Mutations in an antibody Fv modelled against human PPT2

The target is human PPT2, a lysosomal thioesterase. The site considered here is a surface patch of loops flanked by helices and strands, and the binder is an antibody Fv. All structures and changes in binding described here come from calculation, not experiment.

Target sequence: SYKPVIVVHGLFDSSYSFRHLLEYINETHPGTVVTVLDLFDGRESLRPLWEQVQGFREAVVPIMAKAPQGVHLICYSQGGLVCRALLSVMDDHNVDSFISLSSPQMGQYGDTDYLKWLFPTSMRSNLYRICYSPWGQEFSICNYWHDPHHDDLYLNASSFLALINGERDHPNATVWRKNFLRVGHLVLIGGPDDGVITPWQSSFFGFYDANETVLEMEEQLVYLRDSFGLKTLLARGAIVRCPMAGISHTAWHSNRTLYETCIEPWLS

Starting design: VH: QVQLVQSGAEVKKPGSSVKVSCKASGGTFSNYAISWVRQAPGQGLEYLGYIIPEYGTAYYNEKFKGRVTITADKSTSTAYMELSSLRSEDTAVYYCARGSKWFDSTPYYMDVWGQGTMVTVSS VL: DVVMTQSPLSLPVTLGQPASISCRSSQSLVHSDGNTYLYWFQQRPGQSPRRLIYKVSNRDSGVPDRFSGSGSGTDFTLKISRVEAEDVGVYYCMQGTYWPPTFGQGTKLEIK

Backbone model:
């Protein structure tokens, strides 16, 4: 039998968005128990990411308890950050495959319709004034805003991303790294035609330097210092990178080729 | 200085398949996108798809989905394109081309091209 | 797919005179990262295509400075300031912003 699969959605999203993914899993892995967590949907997805992590933690505990052989996580967009934090704070998780589906793992530095809806007069060049304030950090979007031109403000103000990346001191950082390293595989999925995640390489732990040149994962300080375990995972052969062109941000969970190439092999 | 050398011309019957090779020398291969483009006689260029050999992941133009298979062998620095169920309109010169590294914004654009492989489909 | 339309399709030019080739896309080629992935290729008779210009206006290494690219959004131009005999061939624009990459029909440049 197949391990249960837990699905965590993204910003302004809900469980219905994953109906095609559920069909694909049923076709290739019949009998798999798939739970799409129906928490923080719609505008509730704007609540602070630590609040979301706490709620999702409460939801996954009984599912993991019923599956002692382990579970898989498929986490879409903002949901991939929720899941990574979840794996850090749970000392007893039993996740085999953590599948990160076009998630802004190193942050976001791009204008989106959601940002314009929430902050109508903002642009990526000035959003740091909002996001790196205590008020701004009450919105999930700002919890992973990463302005490469204001790194000192990011490091000081980020209440979420700088902490789970080990970029700012936290008393639990060592324990969080240990917990994250219990994952069997980290499967990174994304691509150049996403259109929302900026830079799209954030889904692979790449990000801009101060000149907006994208540095890959192996060039990032958090990798080189092994702040939360990326270097250890790569050395272990546990990181799978599956880039795919031609997929827009809203299509990752409804593309059969993407599923068959990048997701299906990891749903043991 | 990277060079791409393709396999020789082929004459095929309708309904058969063809496999064209593209060998890289004089540069790095595995973390670059390798694209395939074709050109029917007297016609323009048409993009088929690409592969990133390091990960083995191939990407196809929907026009050719189900008929084209793109693969790579990292140990020999060679990419392959196989086109099945050949028709007379598949008669064309088939080119491979090296793109940029996989982590660039558009890895599938083409700065180095192979010499081309003529594939003729006739009964 | 994004449609790329070139004009003219045939361009006879007197040696030493300028040439201009237009390329229009069916939608804006500005990528979410702010770049515009518009390319120009040259195919001399009997040869493989050769990239001349990348990202609208950047010449590749070894491309003479008589070649220049310009444009924005949906309208792009390749100019040759002074045509030489070696410039004979077919010129293609290509967009790389949207999957799949698509080419214009080509412009055949000939010497009168």
């Amino acid at each position: 039998s197949y391990k249960p699969v837990i699905v965590v959605h993204g910003l302004f999203d809900s469980s219905y968005s994953f109906r095609h993914l559920l069909e694909y899993i049923n076709e290739t892995h019949p009998g798999t128990v798939v739970t799409v967590l129906d928490l923080f949907d719609g505008r509730e997805s704007l609540r602070p990411l630590w609040e979301q992590v706490q709620g999702f933690r409460e939801a996954v505990v009984p599912i993991m308890a019923k599956a002692p052989q382990g579970v898989h996580l498929i986490c879409y967009s903002q949901g991939g950050l929720v899941c990574r934090a979840l794996l850090s704070v749970m000392d007893d998780h039993n996740v085999d495959s953590f599948i990160s589906l076009s998630s802004p793992q190193m942050g976001q530095y791009g204008d989106t319709d959601y940002l314009k809806w929430l902050f109508p007069t903002s642009m990526r060049s000035n959003l740091y004034r909002i996001c790196y304030s205590p008020w701004g950090q009450e919105f999930s979007i700002c919890n992973y805003w990463h302005d490469p031109h204001h790194d000192d403000l990011y490091l000081n103000a980020s209440s979420f991303l700088a902490l789970i990346n080990g970029e700012r001191d936290h008393p639990n950082a060592t324990v969080w790294r240990k917990n994250f390293l219990r994952v069997g595989h980290l499967v990174l999925i994304g691509g150049p035609d996403d259109g929302v995640i900026t830079p799209w390489q954030s889904s692979f732990f790449g990000f801009y330097d101060a000149n907006e040149t994208v540095l890959e994962m192996e060039e990032q300080l958090v990798y080189l210092r092994d702040s939360f375990g990326l270097k250890t995972l790569l050395a272990r052969g546990a990181i799978v990178r599956c880039p795919m062109a031609g997929i827009s941000h809203t299509a990752w969970h409804s593309n059969r080729t993407l599923y068959e190439t990048c997701i299906e092999p990891w749903l043991s | 200085q990277v060079q791409l050398v393709q396999s020789g011309a082929e004459v095929k019957k309708p309904g058969s398949s063809v496999k064209v090779s593209c060998k890289a020398s004089g540069g790095t291969f595995s973390n670059y996108a390798i694209s395939w483009v074709r050109q029917a006689p007297g016609q323009g260029l048409e993009y088929l798809g690409y592969i990133i050999p390091e990960y083995g992941t191939a990407y196809y133009n929907e026009k050719f989905k189900g008929r084209v298979t793109i693969t790579a062998d990292k140990s020999t620095s060679t990419a392959y394109m196989e086109l099945s169920s050949l028709r007379s309109e598949d008669t064309a010169v088939y080119y491979c081309a090296r793109g940029s590294k996989w982590f660039d914004s558009t890895p599938y654009y083409m700065d180095v091209w192979g010499q081309g492989t003529m594939v003729t489909v006739s009964s | 797919d994004v449609v790329m339309t070139q004009s003219p399709l045939s361009l006879p030019v007197t040696l030493g005179q300028p040439a201009s080739i237009s390329c229009r896309s069916s939608q804006s080629l500005v990528h979410s990262d702010g770049n515009t992935y518009l390319y120009w290729f040259q195919q001399r008779p009997g040869q493989s295509p050769r990239r001349l210009i990348y990202k609208v206006s950047n010449r590749d290494s070894g491309v003479p400075d008589r070649f220049s690219g310009s444009g924005s959004g949906t309208d792009f131009t390749l100019k040759i300031s002074r045509v030489e005999a070696e410039d004979v061939g077919v010129y293609y624009c290509m967009q790389g912003t949207y999957w799949p990459p698509t080419f214009g029909q080509g412009t055949k440049l000939e010497i009168k």

Heavy- and light-chain residues carry the prefixes H: and L:, and residues without a prefix belong to PPT2. Numbering is sequential along each chain and follows no antibody scheme. Each round is made from, and compared with, the best design so far.

Round 1 makes H:S105T in CDR-H3, and predicted binding stays equally poor. The starting design has no reliable placement on PPT2, and adding a methyl group to this small polar side chain does not supply one. The mutation is dropped.

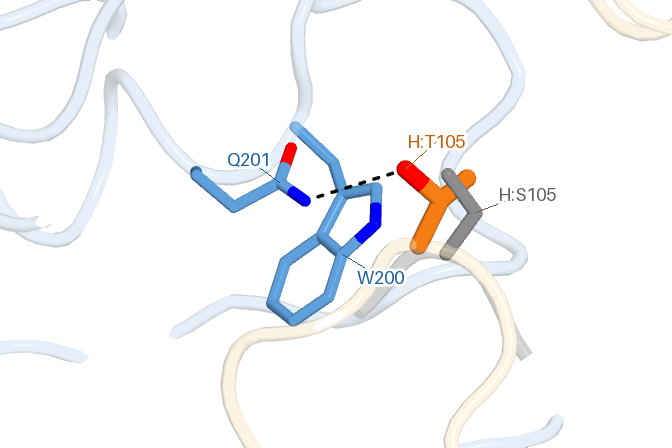
H:S105T is shown near W200 and Q201, with the old side chain gray, the new one orange and target residues blue. In every panel, a dashed line is a polar contact in that particular model; only those that persist from model to model count as bonds in the text.

Round 2 makes H:Y59H in CDR-H2, and the modelled interface improves greatly. The Fv now takes a defined position, with H:H59 lying against M244 and G246 and hydrogen bonding to the backbone of A245. The smaller polar ring probably fits against this target loop where tyrosine is too long. This becomes the best design so far.

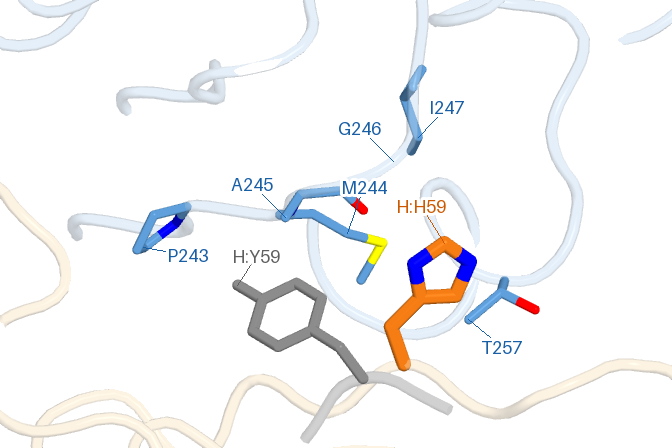
H:Y59H is shown with target residues P243 to I247 and T257.

Round 3 combines H:H59N with H:S100R and H:K101S in CDR-H3, and predicted affinity is far lower. The Fv no longer docks reliably. Neither H:S100 nor H:K101 has a steady target contact beforehand, so the loss could reflect the missing histidine ring, an altered CDR-H3 shape, or both. None of the mutations is kept.

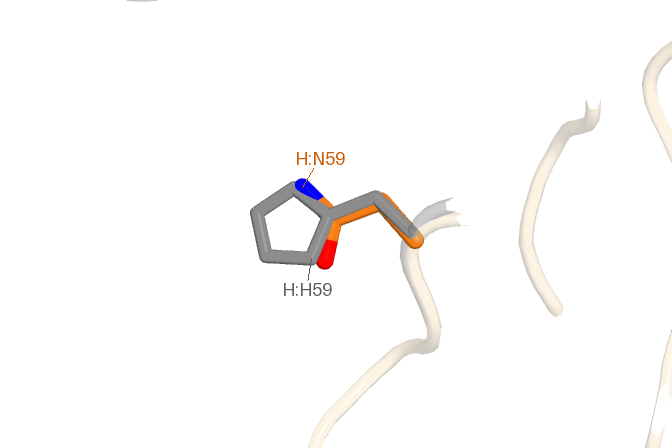
H:H59N is shown with the old binder overlaid on the new pose and no target residue close enough to draw.

Round 4 tests L:H31W in CDR-L1, which the calculation strongly disfavors. L:H31 hydrogen bonds to D193, whereas the tryptophan variant has no well-defined binding mode. A bulky, largely nonpolar ring seems a poor partner for this acidic loop residue, and histidine stays.

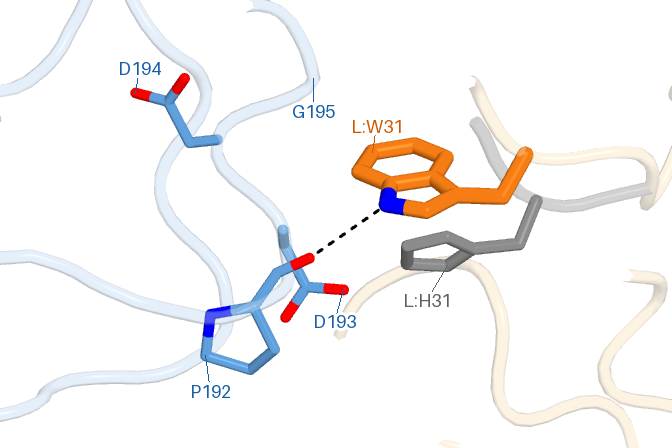
L:H31W is shown beside P192, D193, D194 and G195.

Round 5 pairs H:H59N with H:Y108F in CDR-H3, and the modelled interface deteriorates sharply. Before the change, H:Y108 only grazes D193, A245 and G246; afterwards, the complex cannot be placed with confidence. The tyrosine hydroxyl and the histidine ring go together, so their effects cannot be separated. Both mutations are discarded.

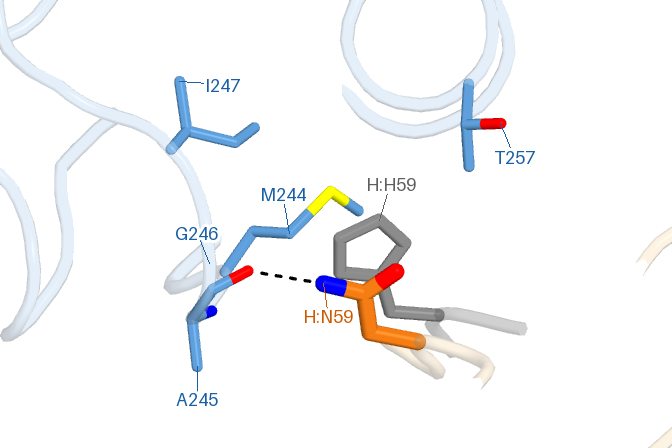
H:H59N is shown with M244, A245, G246, I247 and T257.

In round 6, H:H59N and H:F103L in CDR-H3 are together expected to hurt binding greatly. H:N59 keeps the hydrogen bond to A245 but gives up the packing on M244 and G246. H:F103 rests against Q201, V214, L215 and E216; leucine retains the backbone hydrogen bond to Q201 but leans on W200 instead, perhaps because it cannot span the gap from helix to strand. H:T57 gains contact with P243, while H:P107 leaves A245 and L:H31 loses its bond to D193. The round 2 design stands.

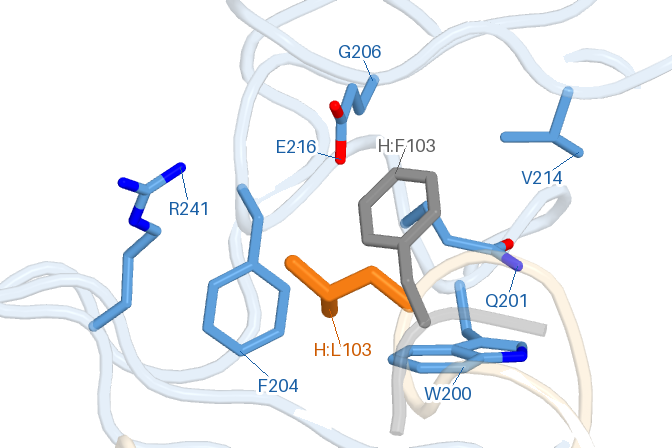
H:F103L is shown among W200, Q201, F204, V214 and E216.

Round 7 introduces H:H59I and H:S105K, and predicted affinity is much lower. No dependable pose remains. The isoleucine side chain cannot hydrogen bond to A245, and lysine puts a long, charged group where serine only brushes P192. Either could be responsible, and neither is kept.

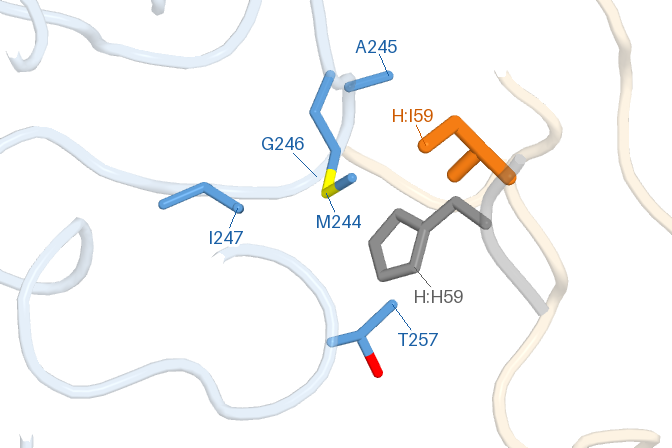
H:H59I is shown beside target residues M244 to I247 and T257.

Round 8 combines H:H59N with H:D104G in CDR-H3, and the calculation favors the pair. H:N59 holds the A245 backbone, and H:G104 bonds to Q201 through its own backbone, where aspartate made only slight contact. The Fv shifts: H:T57 settles on P243 and M244, and H:K101 forms a salt bridge with E216, while H:F103 loses its hold on Q201 and V214. Glycine may let CDR-H3 bend into this arrangement. Asparagine at H:59 is evidently workable, so its earlier results probably depend on the accompanying mutations. Both changes carry forward.

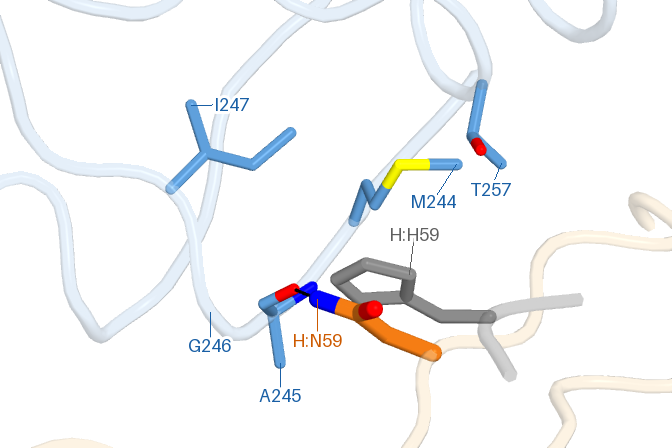
H:H59N is shown next to M244, A245, G246, I247 and T257.

Round 9 makes the reversion H:G104D along with L:H31R and L:N35D in CDR-L1, and predicted affinity is about the same. Arginine keeps the histidine's hydrogen bond to the P192 backbone and adds a salt bridge with D193, while neither residue at L:35 engages the target steadily. H:D104 loses the glycine's bond to Q201, but H:F103 regains Q201 and V214. The H:K101 salt bridge goes, as do the contacts of H:T57 with T261 and H:F103 with P192. Gains and losses appear to cancel, and the round 8 design remains.

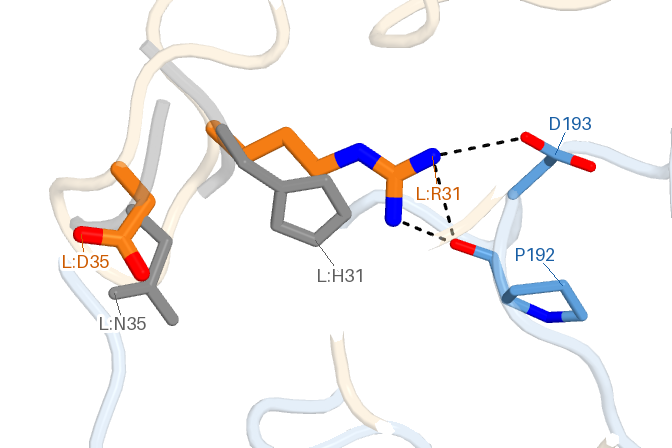
L:H31R and L:N35D are shown with P192 and D193.

Round 10 brings H:N31T and H:A33Y in CDR-H1, H:Y50I in CDR-H2, and L:S32Y and L:D33T in CDR-L1. The modelled interface improves slightly. L:S32 contacts G195 and bonds to its backbone, whereas the longer L:Y32 covers G195 and V196 and reaches the backbone of I197. L:T33 gives up a backbone hydrogen bond to R124 and only skims T198 and Y208.

On the heavy chain, H:I50 loses the tyrosine's hydrogen bond and most of its contact with A245, H:Y33 lightly meets P192 and A245, and H:31 still has no steady partner. H:F103 moves from P192 and A245 back to Q201 and V214, and the H:K101 salt bridge is lost. No single mutation can be credited, and all five enter the best design so far.

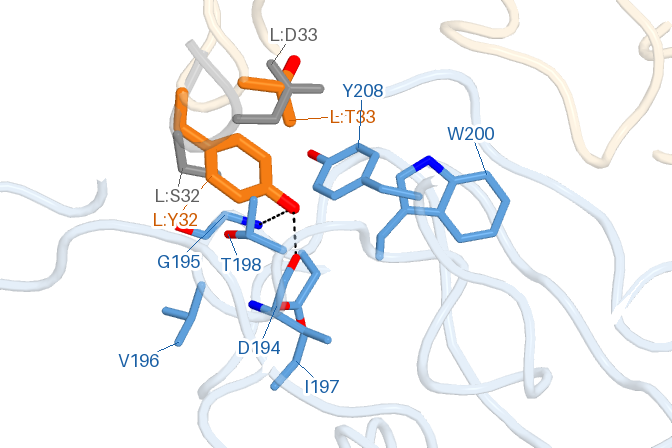
L:S32Y and L:D33T are shown with target residues D194 to T198, W200 and Y208.

Round 11 applies H:I50F, H:G104D and L:H31R, a set that is strongly disfavored by the calculation. The Fv loses its defined placement. The latter two mutations are tolerated in round 9, which casts suspicion on H:I50F, although the faint contact of H:I50 with A245 does not explain so large a loss. Tyrosine fits here earlier, so a ring may be troublesome only alongside the new H:Y33, or without its hydroxyl. The set is rejected.

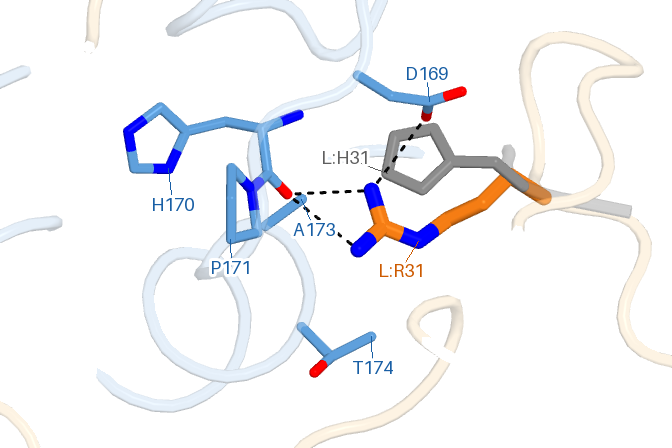
L:H31R is shown near D169, H170 and P171, with the old binder overlaid on the new pose.

Round 12 makes H:G56H in CDR-H2 with H:W102V and H:F103K in CDR-H3, and predicted affinity is lower. H:W102 lies across W200, F204, R241 and P243, whereas valine finds no steady partner. H:K103 leaves the phenylalanine's patch for N211 and E212, and H:H56 loses the glycine's light touch on T261. The Fv shifts, giving CDR-H2 some new contacts with M244 and A245, but these apparently do not replace two broad aromatic surfaces. Nothing is carried forward.

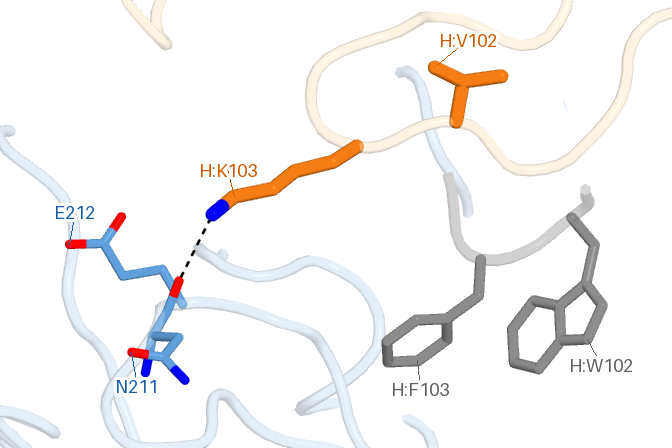
H:F103K and H:W102V are shown with N211 and E212, the old binder overlaid on the new pose.

In round 13, H:I52L in CDR-H2 joins H:G104D and L:H31R, and the calculation shows no clear preference. Leucine sits on P243 as isoleucine does, suggesting that either aliphatic shape serves. L:R31 again binds P192 and D193, and H:D104 again gives up the bond to Q201. New packing on A245, M244 and T198 comes with losses on W200, L215 and V196. The round 10 design is retained.

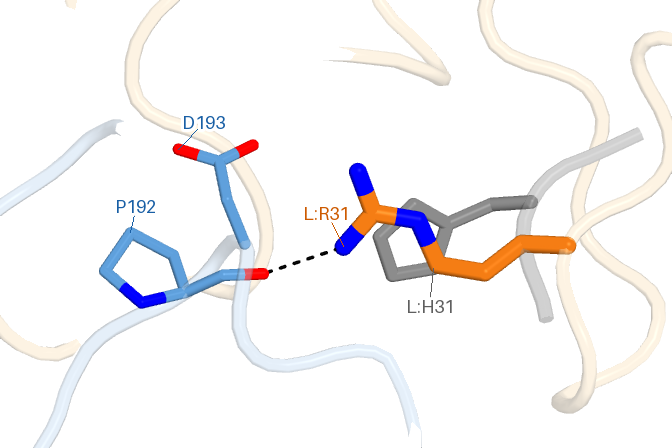
L:H31R is shown beside P192 and D193.

Round 14 tries H:A58P in CDR-H2 with H:G104D and L:H31R, leaving predicted affinity essentially unchanged. Proline rests on T257, which alanine scarcely reaches, and the other two mutations repeat their exchange of a Q201 bond for bonds to P192 and D193. H:S105 gains a hydrogen bond to W200 and packing grows on M244 and A245, while L:Y32 leaves V196. The contacts do not explain why these additions bring no net benefit, and the mutations are set aside.

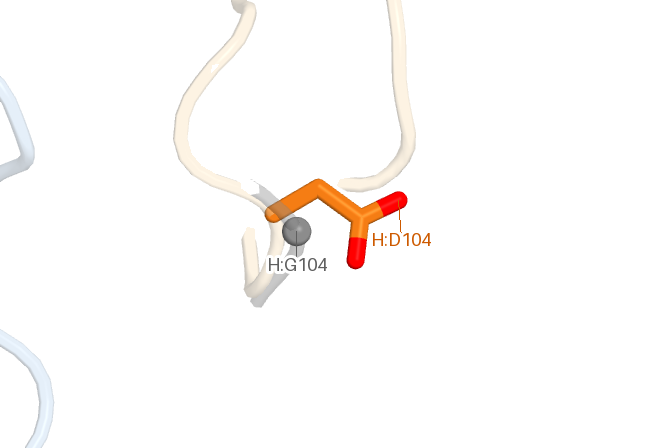
H:G104D is shown with no target residue near enough to draw.

Round 15 alters CDR-H2 with H:Y55D, H:T57M and H:N59L, and the modelled interface deteriorates severely. Beforehand, H:Y55 lies on R241 and P243, H:T57 covers P243 and M244 and bonds to the P243 backbone, and H:N59 bonds to the A245 backbone. Afterwards, no reliable complex forms in the model. Removing an aromatic ring and two short polar side chains probably undoes the grip on this stretch, though the share of each is unknown. All three mutations are dropped.

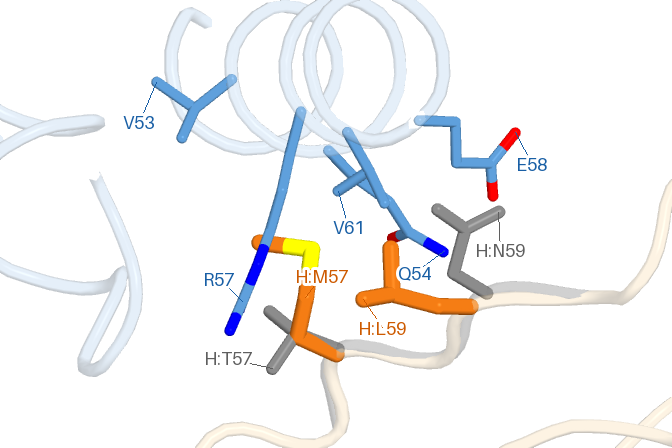
H:T57M and H:N59L are shown near target residues V53, Q54, R57, E58 and V61, with the old binder overlaid on the new pose.

Round 16 combines the framework mutation H:N61A with H:G104D and L:H31R, and the set is expected to help slightly. Where histidine only brushes P192, L:R31 bonds to that residue's backbone and pairs with D193. H:D104 trades the glycine's hydrogen bond for light contact with W200 and Q201, while H:N59 gains packing on M244 and L:Y32 on T198. Neither residue at H:61 has a steady target contact, so the contacts do not show why this set edges ahead of the similar ones in rounds 13 and 14. It becomes the best design so far.

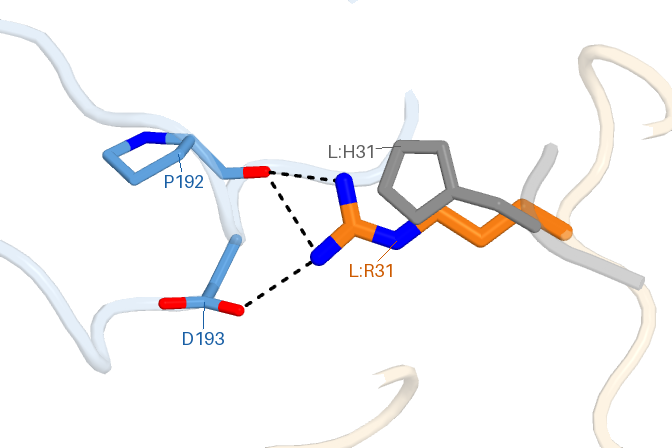
L:H31R is shown with the target loop residues P192 and D193.

Round 17 makes H:Y33F, H:F103N and, in CDR-L3, L:W99T, and the calculation disfavors the result. H:N103 keeps none of the phenylalanine's contacts. H:F33 meets P192 instead of A245, and L:T99 retains the tryptophan's contact with G246 while adding D193. As the Fv shifts, H:T57 comes away from P243, M244 and T261, although other contacts form, including the H:K101 salt bridge. Loss of the ring at H:103 is a plausible cause but is not isolated. The round 16 design stays.

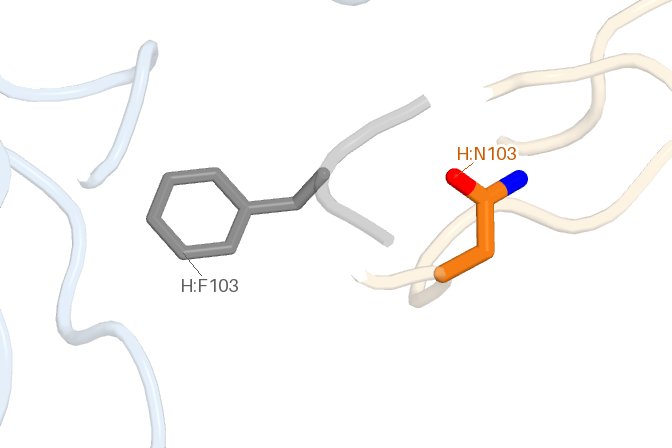
H:F103N is shown with the old binder overlaid on the new pose and no target residue within drawing range.

Round 18 introduces H:Y33W, H:I52M and H:F103V, and predicted affinity is slightly lower. Valine preserves the backbone hydrogen bond to Q201 but not the packing on Q201 and V214 to E216, and methionine makes only marginal contact with P243. Some packing on T261 and M244 also goes. H:W33 spreads over P192, P243 and A245, and new hydrogen bonds link H:Y55 to R241 and H:D104 to Q201, which may soften the loss. These mutations are not adopted.

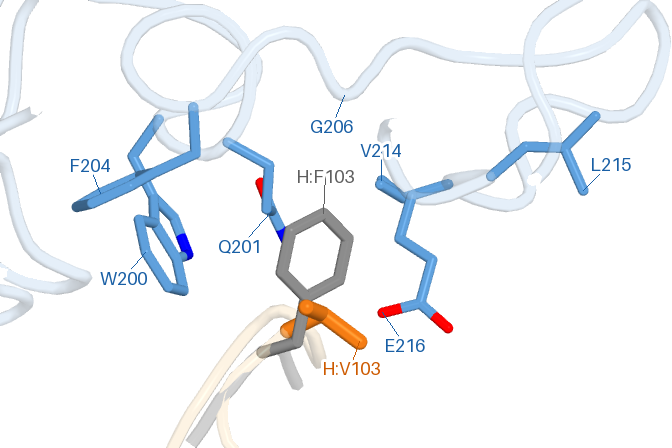
H:F103V is shown among W200, Q201, F204, V214, L215 and E216.

The best design overall comes from round 16. It carries H:N31T, H:A33Y, H:Y50I, H:Y59N, H:N61A, L:H31R, L:S32Y and L:D33T, with H:104 back to its original aspartate. Its interface is modelled with confidence, and its predicted binding is far better than that of the start.

Final design: VH: QVQLVQSGAEVKKPGSSVKVSCKASGGTFSTYYISWVRQAPGQGLEYLGIIIPEYGTANYAEKFKGRVTITADKSTSTAYMELSSLRSEDTAVYYCARGSKWFDSTPYYMDVWGQGTMVTVSS VL: DVVMTQSPLSLPVTLGQPASISCRSSQSLVRYTGNTYLYWFQQRPGQSPRRLIYKVSNRDSGVPDRFSGSGSGTDFTLKISRVEAEDVGVYYCMQGTYWPPTFGQGTKLEIK

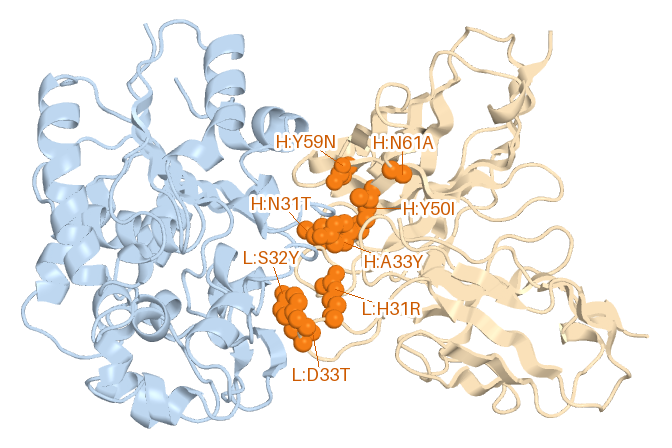
The whole final complex is shown with PPT2 pale blue, the Fv pale orange and the side chains that differ from the start as orange spheres.

The predictions favor a binder that holds three neighbouring parts of PPT2. Along R241 to G246, they favor compact polar side chains that reach the target backbone: threonine at H:57, and histidine or, in a suitable context, asparagine at H:59. Replacing tyrosine with histidine there is the only gain traced to a single mutation. H:Y33, H:Y55, L:W99 and isoleucine or leucine at H:52 supply the surrounding packing.

Across W200, Q201, F204 and the V214 to E216 strand, the modelled interface relies on large aromatic side chains at H:102 and H:103. At the P192 to T198 loop, the predictions favor histidine or arginine at L:31, able to bond to P192 or D193, supported by H:Y108 on D193 and L:Y32 along G195 to T198.

The calculation argues against tryptophan at L:31 and tyrosine at H:59. With less certainty, because these changes come in groups, it also disfavors aliphatic residues at H:59, phenylalanine at H:50 together with H:Y33, and removal of the rings at H:55, H:102 and H:103.